# Side-chain changes at the interface of a nanobody with Nep1

The surface covered by this nanobody is built largely from loops of its target, the ribosomal RNA small subunit methyltransferase Nep1 of Archaeoglobus fulgidus. It combines exposed backbone, a hydrophobic patch and an acidic stretch of helix. Nothing here has been assayed: all structures and effects on binding are computed predictions.

Target sequence: MGSAFVFLEASLELIPQKIRGHPAVRADAIRRGKRPEKILLDDSKHHTAMKSLEFREKRGRPDIVHQCLLLLLDSPLRDFEVYVHTLNGEIIWVNRETRLPRNYNRFVGLMEKLFEERRITAGDTTLIEFKDVGLRDIVRGRDVLLFREKGGRFEFSELLDGDVAVCIGAFPHGDFFEETLRELGEFKEVSLGTESYTSLYVTSRVLCEYERVRAHKVG

Starting nanobody: QVQLQESGGGLVQPGGSLRLSCAASGFSLRRYNMYWVRQAPEKGLEWVSVILMLSGNAYYADSVKGRFTVSRDNAKNTLYLQMNSLKPEDAAQYYCAKGLSASRRLDFDVRGQGTQVTVSS

A model of the two together, with the target as the first chain:
């Protein structure tokens, strides 16, 4: 089975149907030579159009998961899988060997290609793909750890021993949907401290602890 | 109680149109990804479409793309499937379903009893 890092409710989606006609969206579509339904929602470009969207405080920030993935994929450890769970419940698998563009605009283009083609390949190797599974399926068989502000403090040497699903929010503001928490089943809520930390900082701290624990097991 | 009730099925000629409805009760359909699936006689369930809960963006099986349109009316808590240019191979029992996954592998937790669509020349 093995361990996994799972970015939850990632702020990663194509422009919603409701706002495709908005002037800001149309302007971006013209500039890009691309239909609105194929463009990635981005608060920096579409924020005026986003005023009408439910849960807008969680949306339009694909840069968050981009930065978290860049950090995570730089780890020398290869004993974990990488998943992204979007706000719309989609599951994206990221090959552990994948190297993402560090440039944000190139990442956006890659994601738009992924949403259209559902798979990114290099030769015979699949690098990124949508999986036809649910969040429940990818955490099954693993000890689920949800990192969030209100969680408890635990000894990482014990917490990270065995097959874990390390779950980290990948949205800018707001809280997890109750429906997402239900999909996780039983989980431990884990805190890194008393402050509200960014997703990138949480990813950094947890990866550090994960590597420390796994290095002891190797020797 | 959580329930889904499909309606709007019937007999149509090839090239005809039908609009299916799915009334949801016991939950708000806007909080879930909503599916249409179908089952022809002596065949397994086939995924037809999904409409995503937050974006409202819709996706379709290749066999129906360009002919079918899924939509929802949140005020009536009702899901619709507009089926145009119907073909004999579209004849099936049609079900709506709810789930939090966007999986196209029929990963859903509740479905209705279905409504029959028959296409005859």
């Amino acid at each position: 089975m093995g361990s996994a890092f799972v970015f939850l409710e990632a702020s990663l989606e194509l422009i919603p149907q409701k706002i495709r006609g908005h002037p800001a969206v149309r302007a971006d579509a013209i500039r890009r030579g691309k239909r609105p339904e194929k463009i990635l929602l981005d608060d920096s470009k579409h924020h005026t159009a986003m005023k009408s969207l439910e849960f807008r405080e969680k949306r339009g920030r694909p840069d968050i998961v981009h930065q978290c993935l860049l950090l995570l994929l730089d780890s020398p450890l290869r004993d974990f899988e990488v998943y992204v769970h979007t706000l719309n419940g989609e599951i994206i698998w990221v090959n552990r060997e994948t190297r993402l563009p560090r440039n944000y605009n190139r990442f956006v283009g890659l994601m738009e290609k992924l949403f259209e083609e559902r798979r990114i390949t290099a030769g015979d190797t699949t690098l990124i793909e949508f999986k036809d599974v649910g969040l429940r399926d990818i955490v099954r068989g693993r000890d689920v750890l949800l990192f969030r502000e209100k969680g408890g403090r635990f000894e990482f040497s014990e917490l990270l021993d065995g097959d874990v699903a390390v779950c980290i929010g990948a949205f800018p503001h707001g809280d997890f949907f109750e429906e997402t928490l239900r999909e996780l089943g039983e989980f431990k809520e884990v805190s890194l401290g008393t402050e509200s930390y960014t997703s990138l900082y949480v990813t950094s701290r947890v990866l550090c602890e994960y590597e420390r624990v796994r290095a002891h097991k190797v020797g | 109680q959580v329930q889904l009730q499909e309606s709007g099925g019937g007999l149509v000629q090839p090239g005809g149109s039908l609009r299916l409805s799915c009334a949801a009760s016991g939950f708000s359909l806007r909080r879930y990804n909503m599916y249409w699936v179908r089952q022809a006689p002596e065949k397994g369930l086939e995924w037809v479409s999904v409409i995503l809960m937050l974006s409202g963006n819709a996706y379709y099986a290749d066999s129906v793309k360009g002919r079918f349109t899924v939509s929802r009316d949140n005020a009536k808590n009702t899901l619709y499937l507009q089926m145009n240019s119907l073909k004999p191979e579209d004849a099936a029992q049609y079900y709506c379903a709810k789930g939090l996954s966007a999986s196209r592998r029929l990963d859903f937790d509740v479905r209705g009893q279905g409504t029959q669509v028959t296409v005859s020349s």

Residues are numbered sequentially along each chain, without an antibody scheme. At the start, the binder's CDR1 forms salt bridges with target E54 and E179. CDR2 meets target N88, the segment from I15 to R20, and the patch formed by F55, L87 and F177. CDR3 reaches target G89 and E90, the loop from D132 to G134, and the helix bearing E179 and E183. Each variant is made from, and compared with, the best design so far, called the parent.

1. S55->H replaces a CDR2 serine that rests against target P16 and hydrogen-bonds through its backbone to target Q17 and N88. The change is evaluated for its effect on binding, and the prediction is strongly unfavorable. No reliable pose emerges, so the histidine's contacts are unknown, though its ring may be too bulky for the site. The parent is kept.

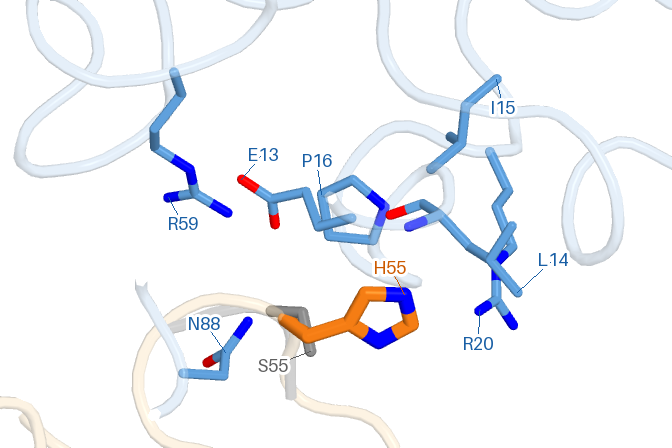
S55->H near target P16, R20 and N88, with the old side chain gray, the new one orange and target residues blue. Here and below, any dashes link polar atoms that lie close in one sampled model; some don't hold up in repeat predictions, and the text doesn't count them.

2. R104->Y alters a CDR3 arginine that lies against target R118, despite their like charges, and makes a backbone hydrogen bond to target D132. The model says the change weakens the interface, and it is dropped. Tyrosine keeps that bond and touches target D132 and V133 but leaves R118, while binder A102 shifts from target G89 and E90 to D132 and V133. This rearrangement may cost more than relieving the repulsion gains.

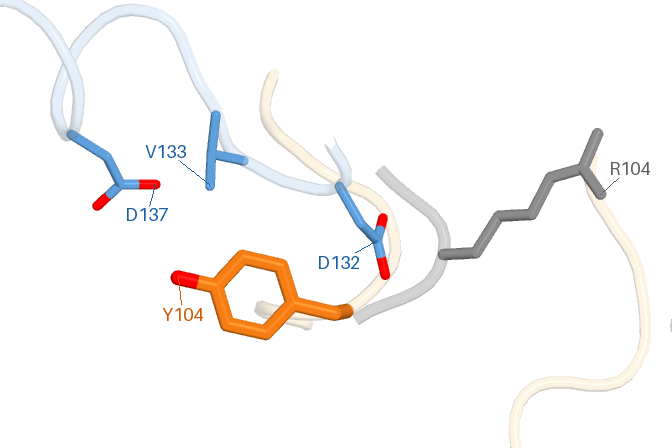
R104->Y near target D132 and V133, with the old binder laid onto the new pose.

3. D107->L removes a CDR3 aspartate that hydrogen-bonds to the backbone of target G134 and sits near the negative charge of target D137. The variant is predicted to bind about as strongly as the parent, which stays. Leucine leans on target V133, while binder S103 loses contacts with that loop. Reduced repulsion and new packing plausibly offset the lost hydrogen bonds.

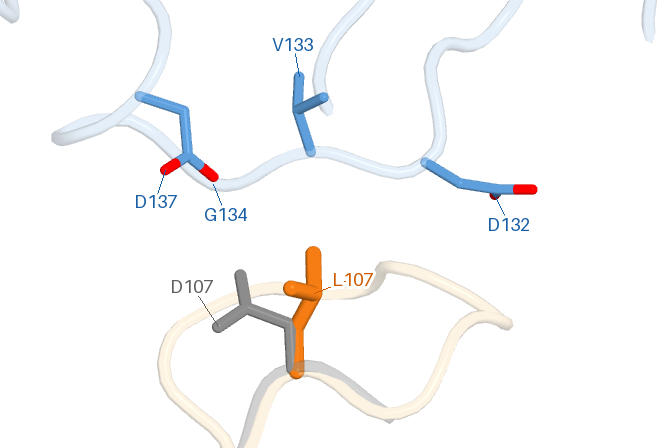
D107->L beside target V133, G134 and D137.

4. L54->V shortens a CDR2 leucine that contacts target F55, L87 and F177, with backbone hydrogen bonds to target R59 and N88. The computed effect on binding is neutral, and leucine is retained. Valine preserves the bonds and touches target R59, L87 and F177, but not F55, and binder S55 loses its hold on target P16 and Q17. Enough hydrophobic contact apparently survives.

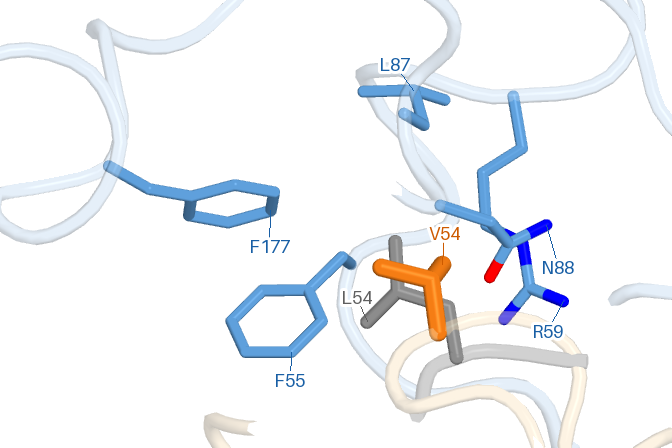
L54->V among target F55, R59, L87 and F177.

5. L100->Y exchanges a CDR3 leucine lying along target E179 and E183. According to the model, this strengthens the interface, and the variant becomes the parent. Tyrosine keeps both contacts and adds packing and a hydrogen bond with target T180. A broad ring tipped with a hydroxyl probably suits this polar helix better than a purely aliphatic side chain does.

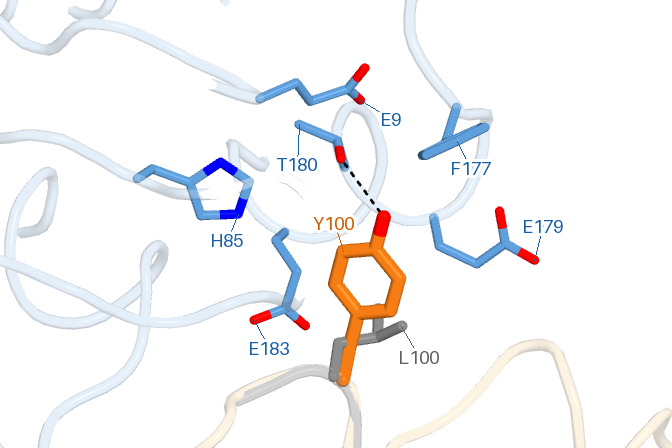
L100->Y beside target E179, T180 and E183.

6. Y100->T replaces that tyrosine, which spans target E179, T180 and E183. The variant is expected to bind less strongly than the parent, so tyrosine stays. Threonine reaches only target E183, and binder L54 loses its backbone bond to target R59. A hydroxyl seems insufficient without a side chain long enough to deliver it and cover the helix.

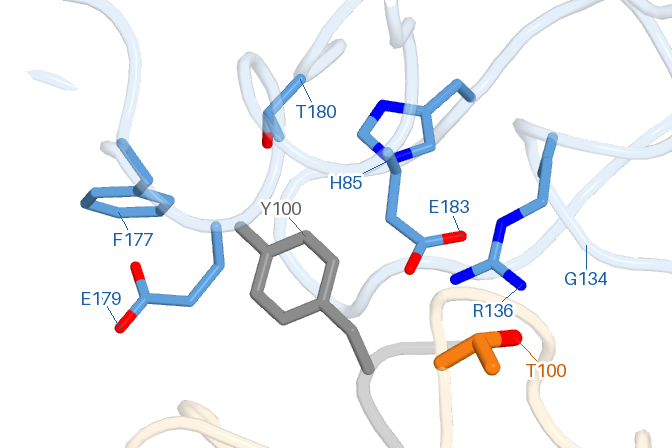
Y100->T near target F177, E179, T180 and E183.

7. L54->F puts an aromatic ring in place of the leucine that meets target F55, L87 and F177. The predicted effect on binding is slightly favorable, and the change is carried forward. Phenylalanine retains those contacts and the backbone bonds, and also presses against target N88. It may fill this partly aromatic patch a little more completely than leucine or valine.

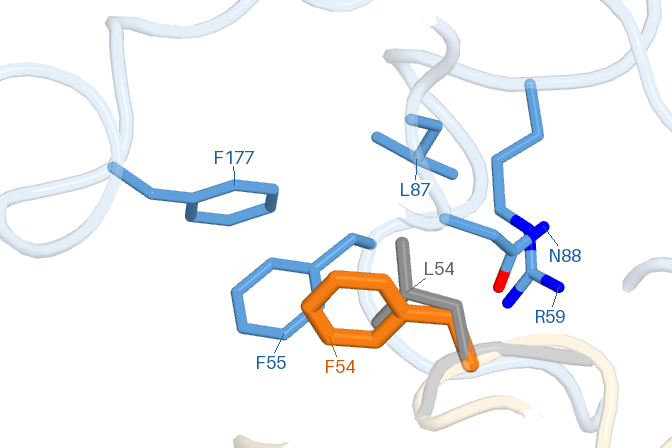
L54->F among target F55, L87, N88 and F177.

8. R30->S removes a CDR1 arginine that forms a salt bridge with target E54. The model finds the interface about as strong as before, and the parent stands. Serine makes no lasting contact, but new interactions appear elsewhere, including a salt bridge from binder D107 to target R136. Either these compensate or the original bridge contributes little.

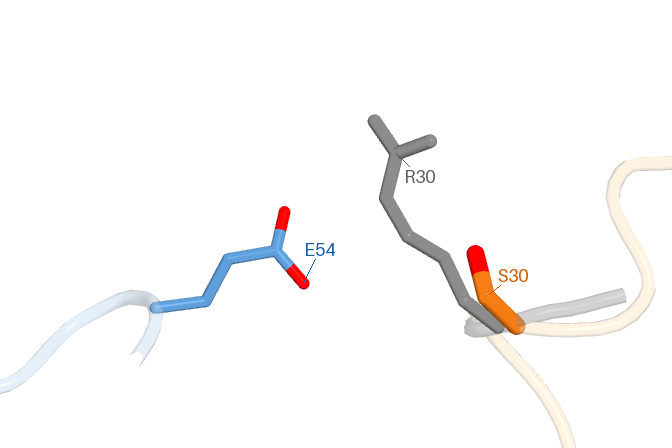
R30->S with target E54.

9. R104->P replaces the arginine that now touches target R118 and D132 and bonds to the latter through its backbone. Predicted binding is weaker than the parent's, and arginine is kept. Proline only grazes target D132, and binder Y100 loses its hydrogen bond to target T180. Proline lacks an amide hydrogen and restricts the backbone, which may unsettle the loop; like tyrosine, it also gives up target R118.

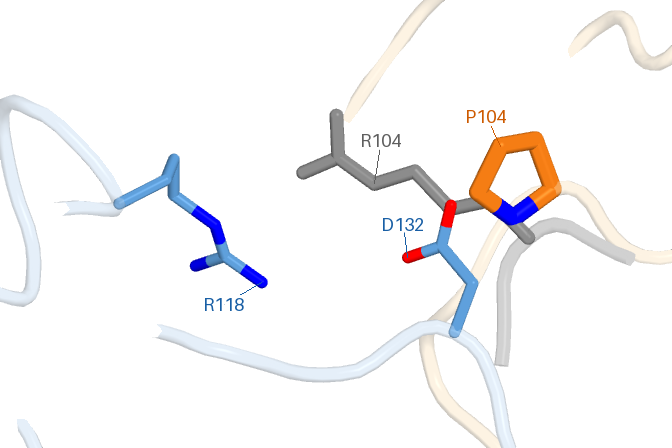
R104->P with target R118 and D132.

10. R31->N alters a CDR1 arginine that lies against target F55 and pairs with target E179. The computed verdict on binding is unfavorable, leaving the parent in place. Asparagine finds no stable partner, and binder D109 now sits near the like charge of target E179. Arginine's length and positive charge probably both matter beside this acidic helix.

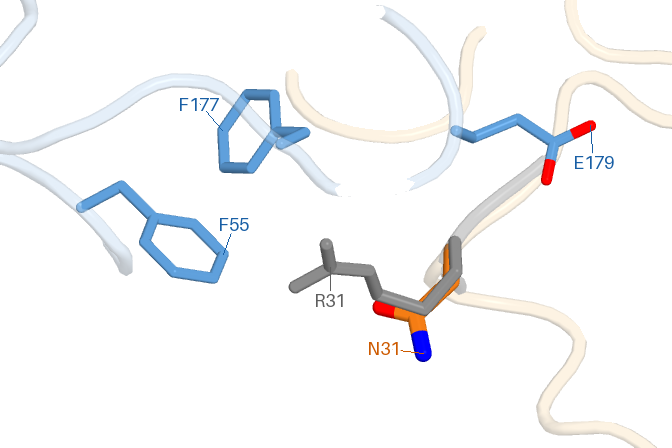
R31->N near target F55, F177 and E179.

11. R105->N exchanges a CDR3 arginine that rests on target D132. The model indicates a slightly stronger interface, and this variant becomes the parent. Asparagine maintains the contact and adds a hydrogen bond to the backbone of the same target residue. A short amide seems well placed to engage the exposed main chain.

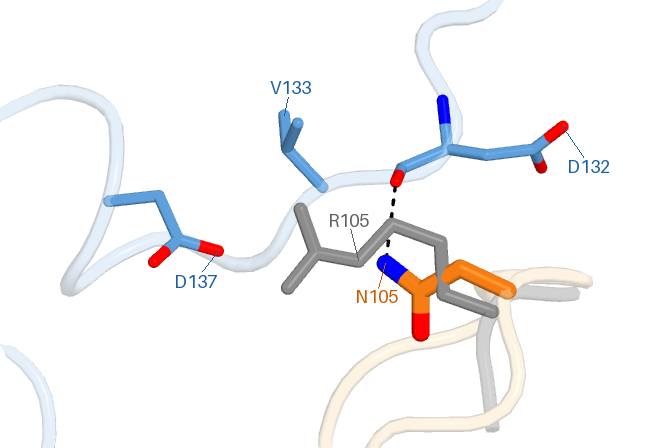
R105->N beside target D132, V133 and D137.

12. R30->S is made again on the current parent, where the arginine still pairs with target E54. The variant is modelled as binding about as strongly as the parent and is not adopted. Serine scarcely reaches target E54, while binder D107 takes over from binder D109 as the partner of target R136. The repeated result suggests that the bridge to target E54 is dispensable.

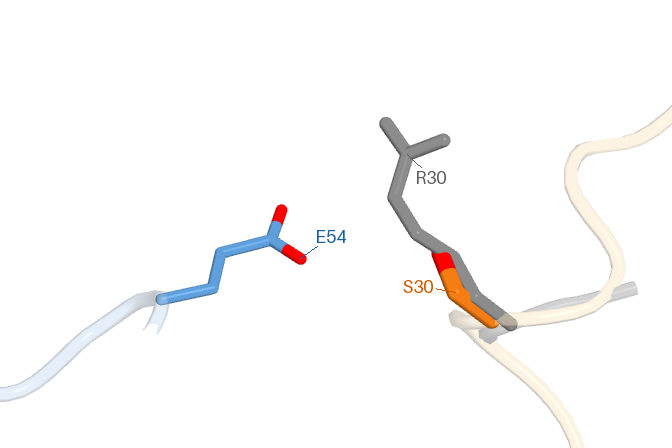
R30->S near target E54.

13. M53->R replaces a CDR2 methionine in contact with target N88. Evaluated for binding, the change is predicted to be neutral, so methionine remains. Arginine holds that contact and adds hydrogen bonds to the backbone of target L87 and N88. The cost of drawing a flexible, charged group out of water may cancel their benefit.

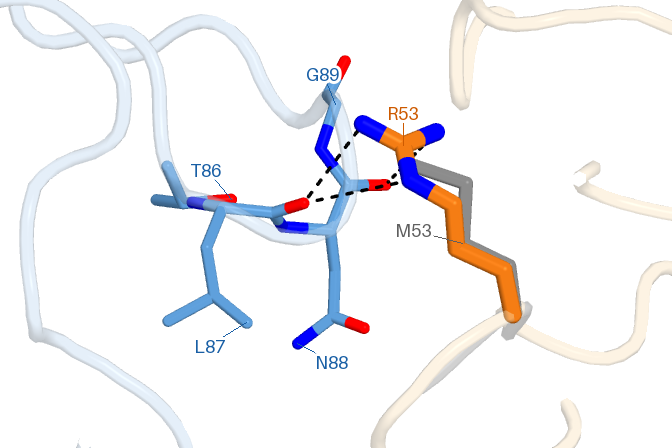
M53->R beside target L87, N88 and G89.

14. G99->S adds a side chain to a CDR3 glycine that has no persistent contact with the target. The model says the change slightly strengthens the interface, and it is carried forward. Serine does not engage the target either, so contacts do not explain the result. Reduced loop flexibility is one possibility.

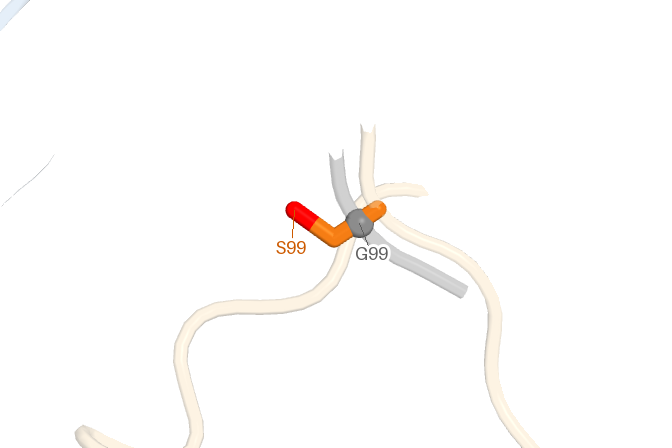
G99->S, with no target residue close enough to be drawn.

15. S55->Q lengthens the serine that sits against target P16 and makes backbone bonds to target Q17 and N88. The variant is predicted to bind less strongly than the parent and is set aside. Glutamine keeps those bonds but trades target P16 for packing and a hydrogen bond with L14, while binder N57 loses its bonds to the backbone of target I15 and Q17. Together with the histidine result, this suggests that larger residues here disturb the fit of CDR2.

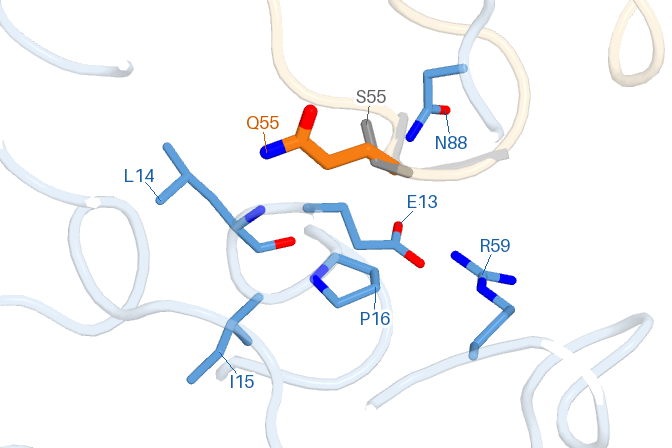
S55->Q near target L14, I15, P16 and N88.

The best design carries L54->F, G99->S, L100->Y and R105->N, and is predicted to bind far better than the starting nanobody.

Final sequence: QVQLQESGGGLVQPGGSLRLSCAASGFSLRRYNMYWVRQAPEKGLEWVSVILMFSGNAYYADSVKGRFTVSRDNAKNTLYLQMNSLKPEDAAQYYCAKSYSASRNLDFDVRGQGTQVTVSS

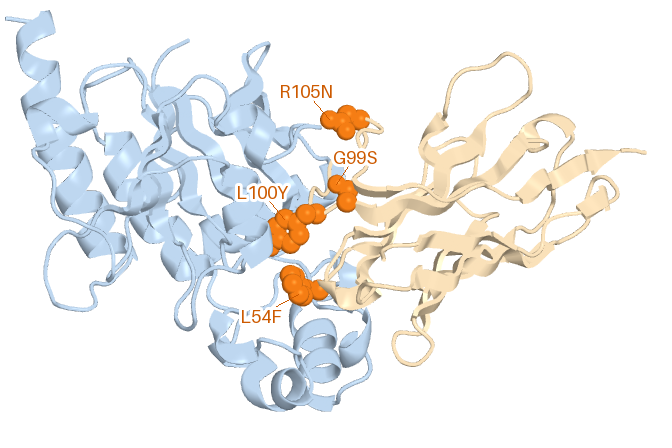
The final complex, with the target pale blue, the binder pale orange and the side chains that differ from the start as orange spheres.

Against this surface, the predictions favor a binder that meets the acidic helix with tyrosine at position 100 and arginine at 31. The target's hydrophobic patch accepts several nonpolar residues at binder position 54, with a slight preference for phenylalanine. Much of the remaining interface involves target backbone. There the predictions favor a small serine at binder position 55, which leaves the hydrogen bonds of neighboring N57 in place, and arginine at 104 despite the nearby like charge. Asparagine at 105 and serine at 99 each add a little.

The changes to avoid in the binder, on this computed evidence, are larger residues at 55, short polar ones at 31 or 100, and tyrosine or proline at 104. Positions 30, 53 and 107 tolerate the replacements tried, so a salt bridge lost, a hydrogen bond added or a repulsion removed need not alter predicted binding.